User: The target is a peptidyl-prolyl cis-trans isomerase from Bacteroidota, possibly just one domain of it: MKKLLGLLSLVSISFVSFAQTQAEKDDAILQKYFAEHKIKATKTPSGLYYVINQKGSGDNAKAGQNVTVNYTGKLLDGKPFDSNVDPQFNHVQPFSFTLGNHQVISGWDEGIAHYNKGAKGTLYVPSTLGYGPQARGPLPANAIMIFDVELVDAK

The starting binder is a 124-residue nanobody: QVQLVESGGGLVQAGDSLRLACAASGIISSLLGMGWFRQAPGKEREYIARINVSDGATYYADSVKGRYTISRDNAKNTAYLQMNSLKPEDTANYYCAAFKPSDGSYFPKLTIYWGQGTQVTVSS

Folding the sequences together gives this model.
């Protein structure tokens, strides 16, 4: 009888505590945010989330194309930090880049490819697909970013 | 500002392996990643591979998937490109790249710093 109790004591051996990765922490925050705001977003294998708010036309943008994007970037509290459509940021003008060529943060190179010409959507970018642990201006370390985007053109 | 010094290029035979190295120096504390691009004569510069500084995640262009491996020595701030099963089509000038947040007004934008390139020539 005591041998079986000793075996049960060994079952209580300490489990190795798994520290969450930053990607896992960001995902947990985003899941809570989506539940609170009743958002249905599509998760990709990278941990990016996106919503297609309005479909455009034609094929989705592809790597190698020159894309033109209107955007507003904001934090989870809704505070904007950048926009090329809001005059307060002093650059209401086209923003263009070669998609999939690492000219933008990873969340954009992946995320913009889910939209076709004229589409409007929202990208929910975990910090690992943005600036990571580095704070940048109004963005804290490990910032999760929201981008309301419009794909104006895809060459 | 970031300085990149590539090494390891040269002339090899089809089927050979070659390892490129790229040492990063300068203001590298905000570096998001390092990568490799290549440019064959008369062609545009093409993306090959990237490794993230913060989590070590790797990404590859389809043209090299399964044949090339990118890695990084964090202590030396050096990225490596292992190129296996080389083909004459892999002949190009290979450029190291470093990715930092842009100092400009567009937050999504990155600044790419480039090395001077190292020539890889694969003969049949």
């Amino acid at each position: 009888m005591k041998k079986l109790l000793g075996l049960l004591s060994l079952v209580s051996i300490s489990f190795v505590s798994f520290a969450q990765t930053q990607a896992e922490k960001d995902d947990a925050i985003l899941q809570k945010y989506f539940a609170e705001h009743k958002i249905k977003a599509t998760k990709t294998p990278s941990g990016l989330y996106y919503v297609i708010n309005q479909k455009g036309s034609g094929d989705n943008a592809k790597a190698g194309q020159n894309v033109t994007v209107n955007y507003t970037g904001k934090l989870l509290d809704g505070k904007p930090f950048d926009s090329n459509v809001d005059p307060q940021f002093n650059h209401v003008q086209p923003f263009s880049f070669t998609l999939g060529n690492h000219q933008v943060i990873s969340g954009w190179d992946e995320g913009i490819a889910h939209y076709n010409k004229g589409a409007k959507g929202t990208l929910y970018v975990p910090s690992t697909l943005g600036y990571g642990p580095q704070a940048r201006g109004p963005l804290p370390a490990n910032a999760i970013m929201i981008f309301d985007v419009e794909l104006v053109d895809a060459k | 500002q970031v300085q990149l010094v590539e090494s390891g290029g040269g002339l090899v035979q089809a089927g050979d392996s070659l390892r490129l190295a790229c040492a990063a120096s300068g203001i590298i504390s905000s570096l998001l990643g390092m990568g490799w691009f290549r440019q064959a004569p008369g062609k545009e510069r093409e993306y090959i591979a990237r490794i993230n500084v913060s989590d070590g995640a790797t990404y590859y262009a389809d043209s090299v998937k399964g044949r090339y491996t990118i890695s990084r020595d964090n202590a030396k701030n050096t990225a490596y490109l292992q190129m296996n099963s080389l083909k004459p089509e892999d002949t190009a000038n290979y450029y190291c790249a470093a990715f930092k947040p842009s100092d400009g007004s567009y937050f999504p934008k990155l600044t790419i710093y480039w090395g001077q390139g190292t020539q890889v020539t694969v003969s049949s």

How does it sit on the target?

Model: Mostly through CDR3, with residues numbered sequentially along each chain, not by an antibody scheme. The binder's Tyr106, Phe107 and Pro108 lie against a largely aromatic surface that includes the target's Tyr71, Phe81, Phe95 and Trp108. The binder's Pro108 and Leu110 also form backbone hydrogen bonds with the target's Ile105 and Gln103, respectively. Nearby, the binder's Tyr47, Arg50 and Phe99 gather around the target's His102.

All structures and outcomes here are model predictions, and experiments might show something different. Each round is compared with the incumbent, the best design up to that point.

User: What's the likely effect of R50N with P101L?

Model: Likely a large loss in binding, so the starting design stays. In CDR2, Arg50 hydrogen-bonds to the target's His102 and Ser106, while Pro101 in CDR3 rests against the target's Tyr131 and Arg136. The variant has no reliable pose. Asparagine may be too short to reach, or losing proline may loosen the loop, but the two effects can't be separated.

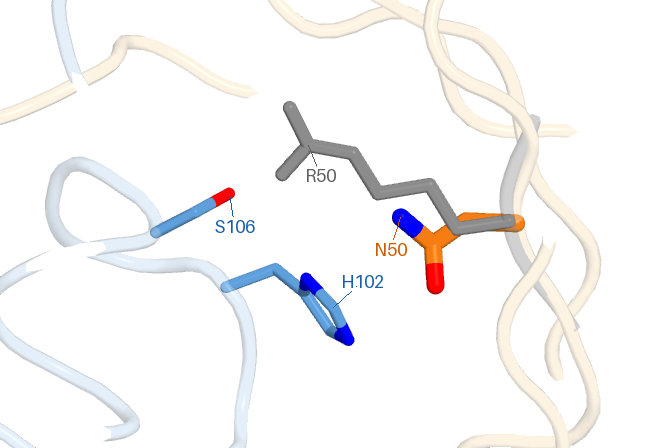
R50N near the target's His102 and Ser106, with the variant laid onto the earlier pose, the old side chain in gray, the new one in orange and target residues in blue. The close-ups each come from a single predicted structure, whose polar contacts are dashed; the text goes by what most predictions agree on, which may be fewer bonds.

User: Where does the variant with S30D and S105T land relative to the incumbent?

Model: On par in predicted binding, so neither substitution is kept. In CDR1, Asp30 leans against the target's Gln134, which serine only grazed, and the binder's Tyr47 gains a hydrogen bond to the target's His102. Thr105 in CDR3 touches the target's His91 as serine did. Its hydrogen bond there uses the backbone, which may be why an added methyl changes little.

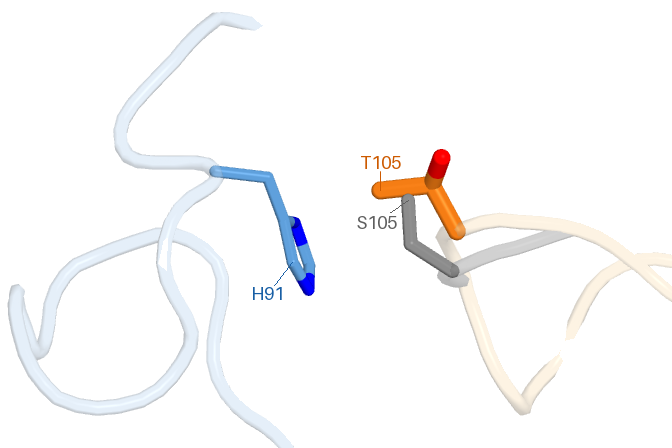
S105T beside the target's His91.

User: True or false: relative to the incumbent, R50E with L110I would favor binding.

Model: True, as predicted, and this becomes the incumbent. Glu50 keeps a hydrogen bond to the target's His102, though it gives up arginine's bond to Ser106. Ile110 in CDR3 retains leucine's contacts with the target's Gln103, Val104 and Ile105, and adds His102. Elsewhere, the binder's Asn52 and Asp55 engage the target's Thr128, and its Phe107 settles against the target's Tyr131. The fit seems snugger, but neither substitution can claim the credit alone.

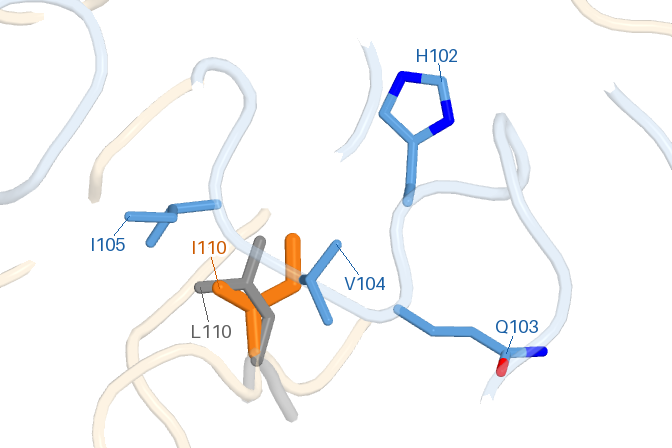
L110I with the target's His102, Gln103, Val104 and Ile105.

User: What's the likely effect of F99R?

Model: Likely a large drop in binding, and it is discarded. Phe99 in CDR3 lies against the target's His102, whereas arginine only brushes that residue and Ser106. A flexible, charged chain is probably a poor replacement for a broad, nonpolar ring here.

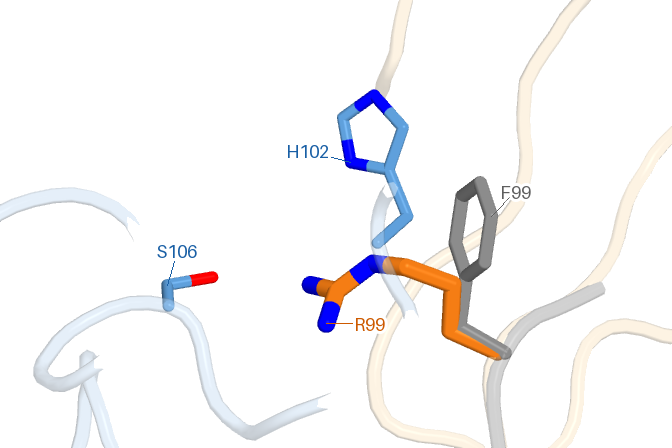
F99R near the target's His102 and Ser106.

User: Where does S29T with F99H land?

Model: Far below the incumbent in predicted binding, so both are dropped. Position 29 in CDR1 hardly meets the target's Gln134 as either serine or threonine. His99 loses most of phenylalanine's contact with the target's His102. Given the arginine result, I suspect this smaller, more polar ring, though S29T may contribute.

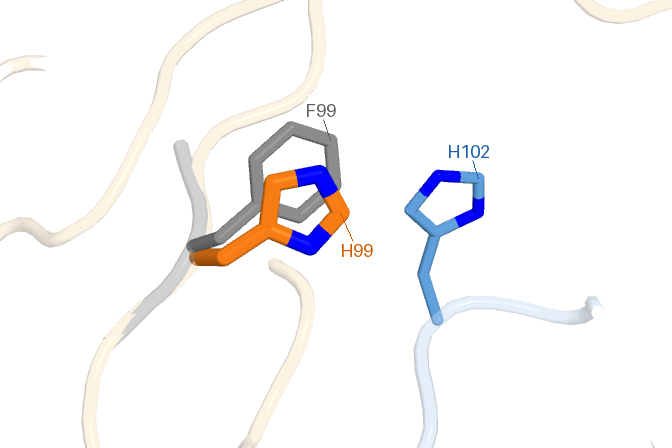
F99H next to the target's His102.

User: True or false: L32K with G104L would favor binding.

Model: False; the pair is predicted to disfavor it strongly, and the incumbent stands. Leu32 in CDR1 sits against the target's Tyr131, and Gly104 in CDR3 just skims the target's Arg136. The variant can't be placed with confidence. Lysine puts a charge at a nonpolar contact, and leucine may crowd the loop or forbid a turn that glycine allows. Either could be responsible.

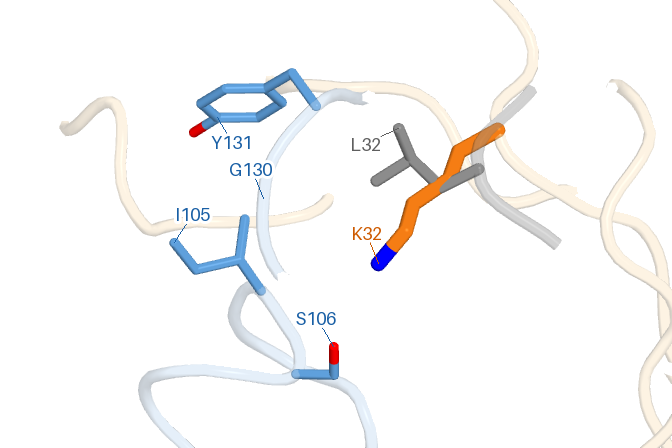
L32K with the target's Ile105, Ser106, Gly130 and Tyr131.

User: What should I expect from E50I?

Model: Likely a loss in binding, so Glu50 stays. Isoleucine still touches the target's His102 but cannot hydrogen-bond to it as glutamate does. With just one substitution in play, this suggests that a polar partner for the histidine is worth more at this position than nonpolar contact alone.

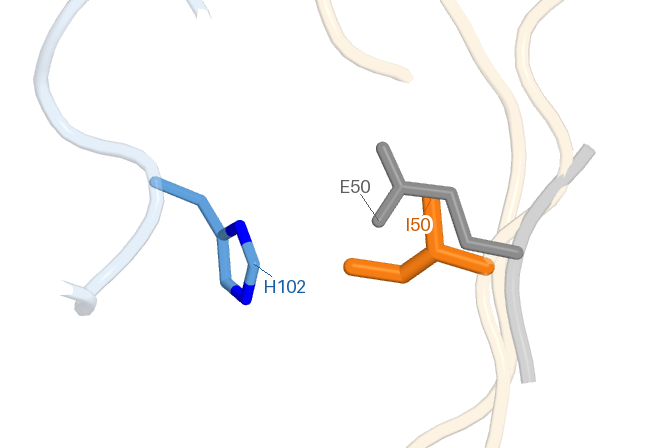
E50I beside the target's His102.

User: Where does the variant with F99W and S105G land?

Model: Above the incumbent in predicted binding, and it takes over. Trp99 lies against the target's His102 as phenylalanine did, with a larger ring. The binder's Ser105 had only glancing contact with the target's Asp82 and His91 by now, and glycine is no different. The binder's Pro108 also reaches the target's Phe95. Broader aromatic cover or a freer loop could explain the gain, but the contacts don't say which.

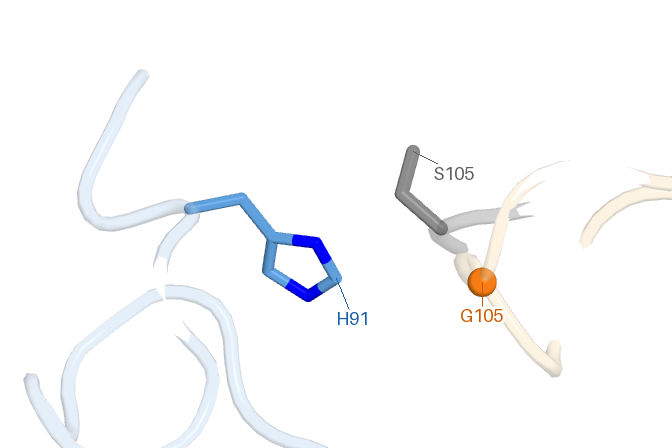
S105G near the target's His91.

User: True or false: P108M would favor binding.

Model: True, according to the prediction, making this the new incumbent. The binder's Pro108 touched the target's Tyr71, Phe95 and Trp108. Methionine keeps those and the backbone bond to Ile105, while extending its contact to the target's Val104, Ile105 and Phe147. A long, flexible, nonpolar side chain probably fills this pocket more completely.

The loop's hydrogen bonds shift too. The target's Tyr131 now bonds with the backbone at binder positions 106, 108 and 109, in place of 107.

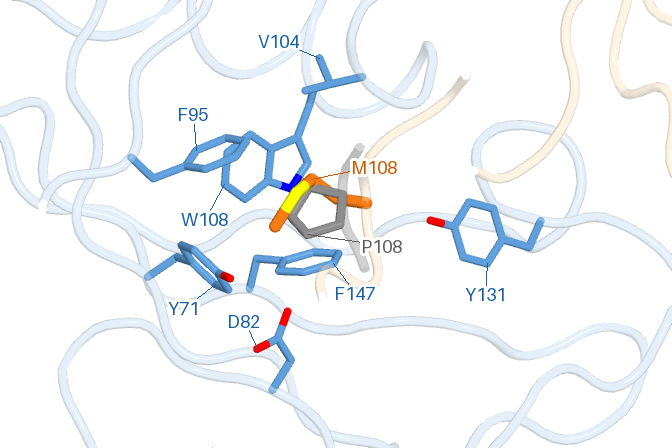
P108M among the target's Tyr71, Phe95, Val104, Trp108, Tyr131 and Phe147.

User: What's the likely effect of N52E with M108P?

Model: Likely a large loss in binding, so neither is carried forward. In CDR2, Asn52 hydrogen-bonds to the backbone of the target's Thr128, while glutamate scarcely reaches that region. Glutamate also lacks asparagine's ability to donate a hydrogen bond. Proline gives up the pocket contacts with the target's Phe95, Val104 and Phe147, and the bonds to Tyr131 revert to the earlier pattern. The previous round already favors methionine over proline, and N52E may add to the cost.

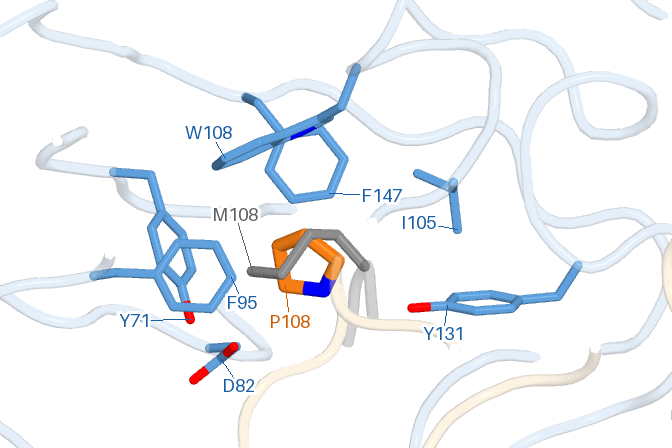
M108P among the target's Tyr71, Phe95, Ile105, Trp108, Tyr131 and Phe147.

User: Where does E50R with F107E land?

Model: Far below in predicted binding, and the incumbent holds. Glu50 bonds to the target's His102, and Phe107 nestles among the target's Phe81, Asp82, Tyr131, Arg136, Pro138 and Leu139. No dependable pose emerges for the variant. Arg50 was compatible with the starting pose, so F107E is the likelier cause: it would replace a ring with a negative charge in a largely nonpolar niche, close to the target's Asp82.

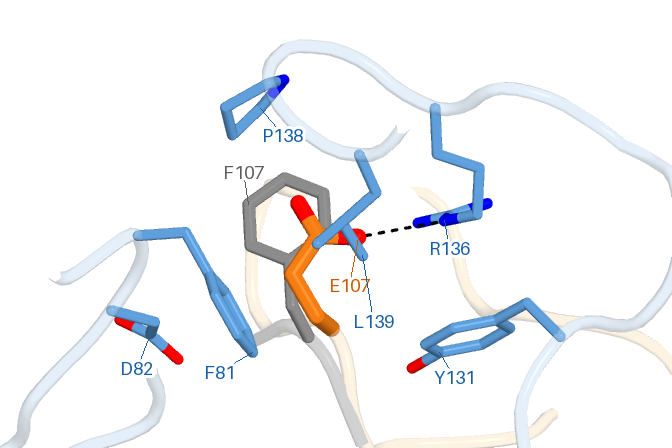
F107E with the target's Phe81, Asp82, Tyr131, Arg136, Pro138 and Leu139.

User: True or false: L32W with D55P would favor binding.

Model: False; predicted binding falls sharply, and both are rejected. Trp32 keeps leucine's contact with the target's Tyr131, adds Arg136 and hydrogen-bonds to Gln134. In CDR2, Pro55 touches the target's Pro133, where aspartate touched Thr128. Meanwhile the binder's Asn52 and Tyr106 lose their bonds to the target's Thr128 and Tyr131, and its Trp99 comes away from the target's His102. The bulky ring or the rigid proline may shift the binder, so that local gains cost contacts elsewhere.

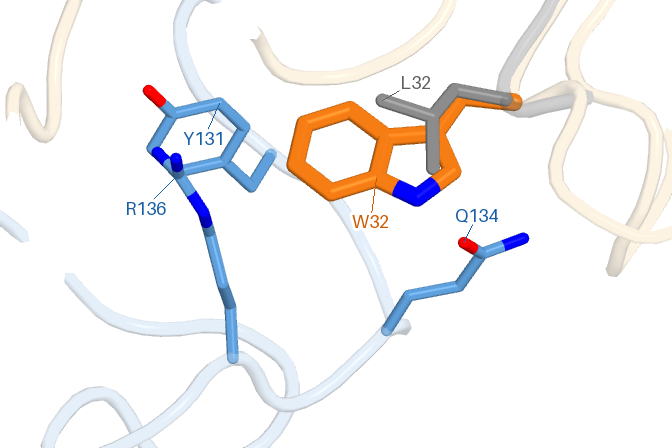
L32W with the target's Tyr131, Gln134 and Arg136, the old binder laid onto the new pose.

User: What's the likely effect of P101T with F107Y?

Model: Likely a large loss in binding, leaving the incumbent in place. Thr101 still meets the target's Tyr131 and Arg136, and Tyr107 has all of phenylalanine's neighbors. The binder's Ser54 gains the target's Pro133, but its Asp55 leaves the target's Thr128 and its Tyr106 loses the bond to the target's Tyr131. These modest changes don't explain so large a drop. A looser loop or a poorly accommodated hydroxyl is possible.

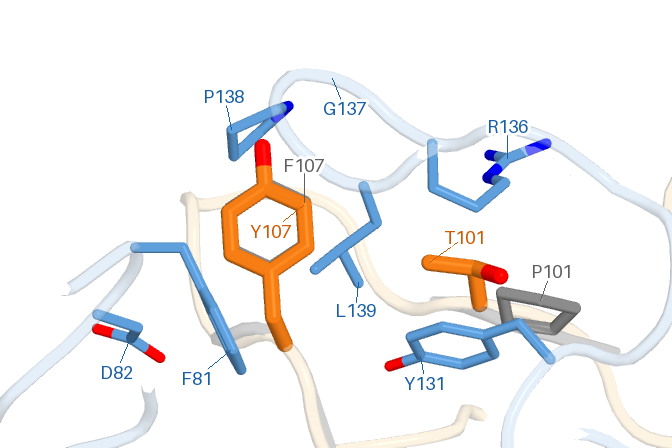
F107Y and P101T with the target's Phe81, Asp82, Tyr131, Arg136, Pro138 and Leu139.

User: Where does the variant with S30Y and M108E land?

Model: Far below the incumbent in predicted binding, so it is set aside. The binder's Ser30 only skirts the target's Gln134 and Arg136, whereas Met108 occupies the pocket lined by the target's Tyr71, Phe95, Trp108 and Phe147. The variant's pose is too uncertain to read. Burying a charge among those rings is probably costly, although the bulk of Tyr30 can't be ruled out.

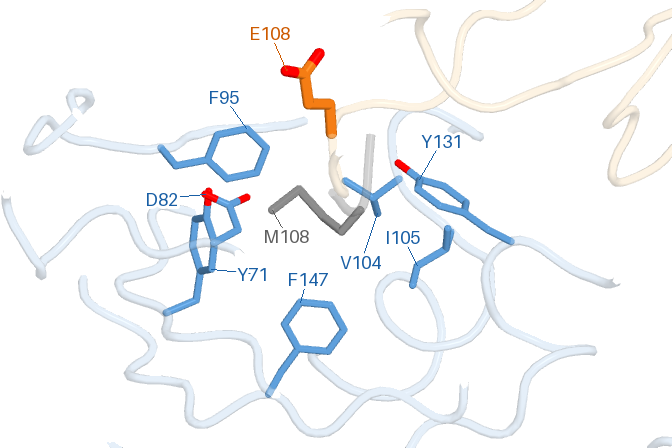
M108E with the target's Tyr71, Phe95, Val104, Ile105 and Phe147, the variant laid onto the earlier pose.

User: True or false: I110G would favor binding.

Model: False; it is predicted to weaken binding greatly, and Ile110 stays. Isoleucine lies along the target's His102 through Ile105 and pairs its backbone with Gln103. With glycine, no trustworthy pose remains. Glycine could in principle make the same backbone bond, so the side chain's packing, or the restraint it puts on the loop, seems essential.

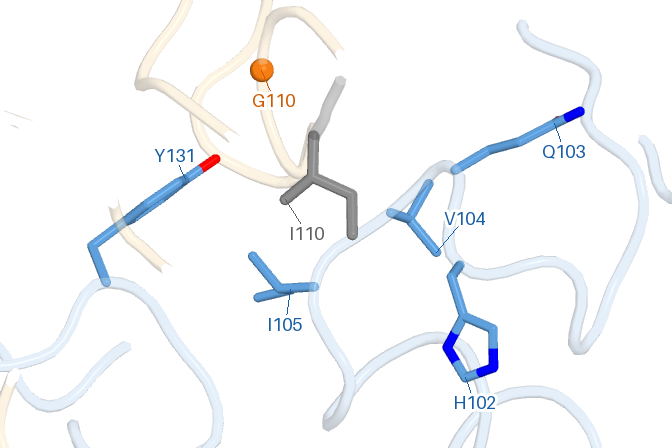
I110G with the target's His102, Gln103, Val104, Ile105 and Tyr131.

User: Which design is best overall?

Model: The incumbent from the P108M round, carrying R50E, F99W, S105G, P108M and L110I. It is predicted to bind far better than the start, with a confidently modelled interface: QVQLVESGGGLVQAGDSLRLACAASGIISSLLGMGWFRQAPGKEREYIAEINVSDGATYYADSVKGRYTISRDNAKNTAYLQMNSLKPEDTANYYCAAWKPSDGGYFMKITIYWGQGTQVTVSS

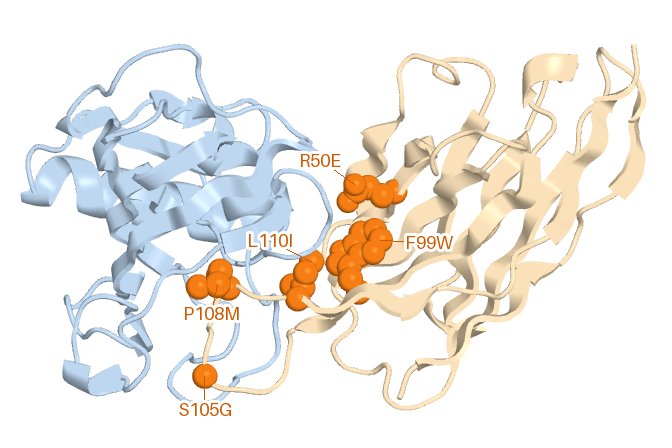
The whole final complex, with the target in pale blue, the binder in pale orange and the side chains that differ from the start as orange spheres.

User: What does this target want from a binder?

Model: The predictions favor a CDR3 that combines nonpolar packing with backbone hydrogen bonds. The clearest preferences on the binder are a long, nonpolar methionine at 108 for the aromatic pocket and a branched, nonpolar side chain at 110 along the target's Gln103 to Ile105. Around the target's His102, they favor a large aromatic at binder position 99 and a hydrogen-bonding partner such as glutamate at 50.

They also support keeping the binder's Phe107 in its niche, Leu32 and Pro101 against the target's Tyr131, and Asn52 and Asp55 by the target's Thr128, though this evidence comes from paired substitutions. Small residues seem interchangeable at binder position 105.

They disfavor arginine or histidine at 99, glycine at 110 and, less certainly, charges at 32, 107 or 108. Added bulk that wins a local contact while displacing the rest of the interface also looks best avoided.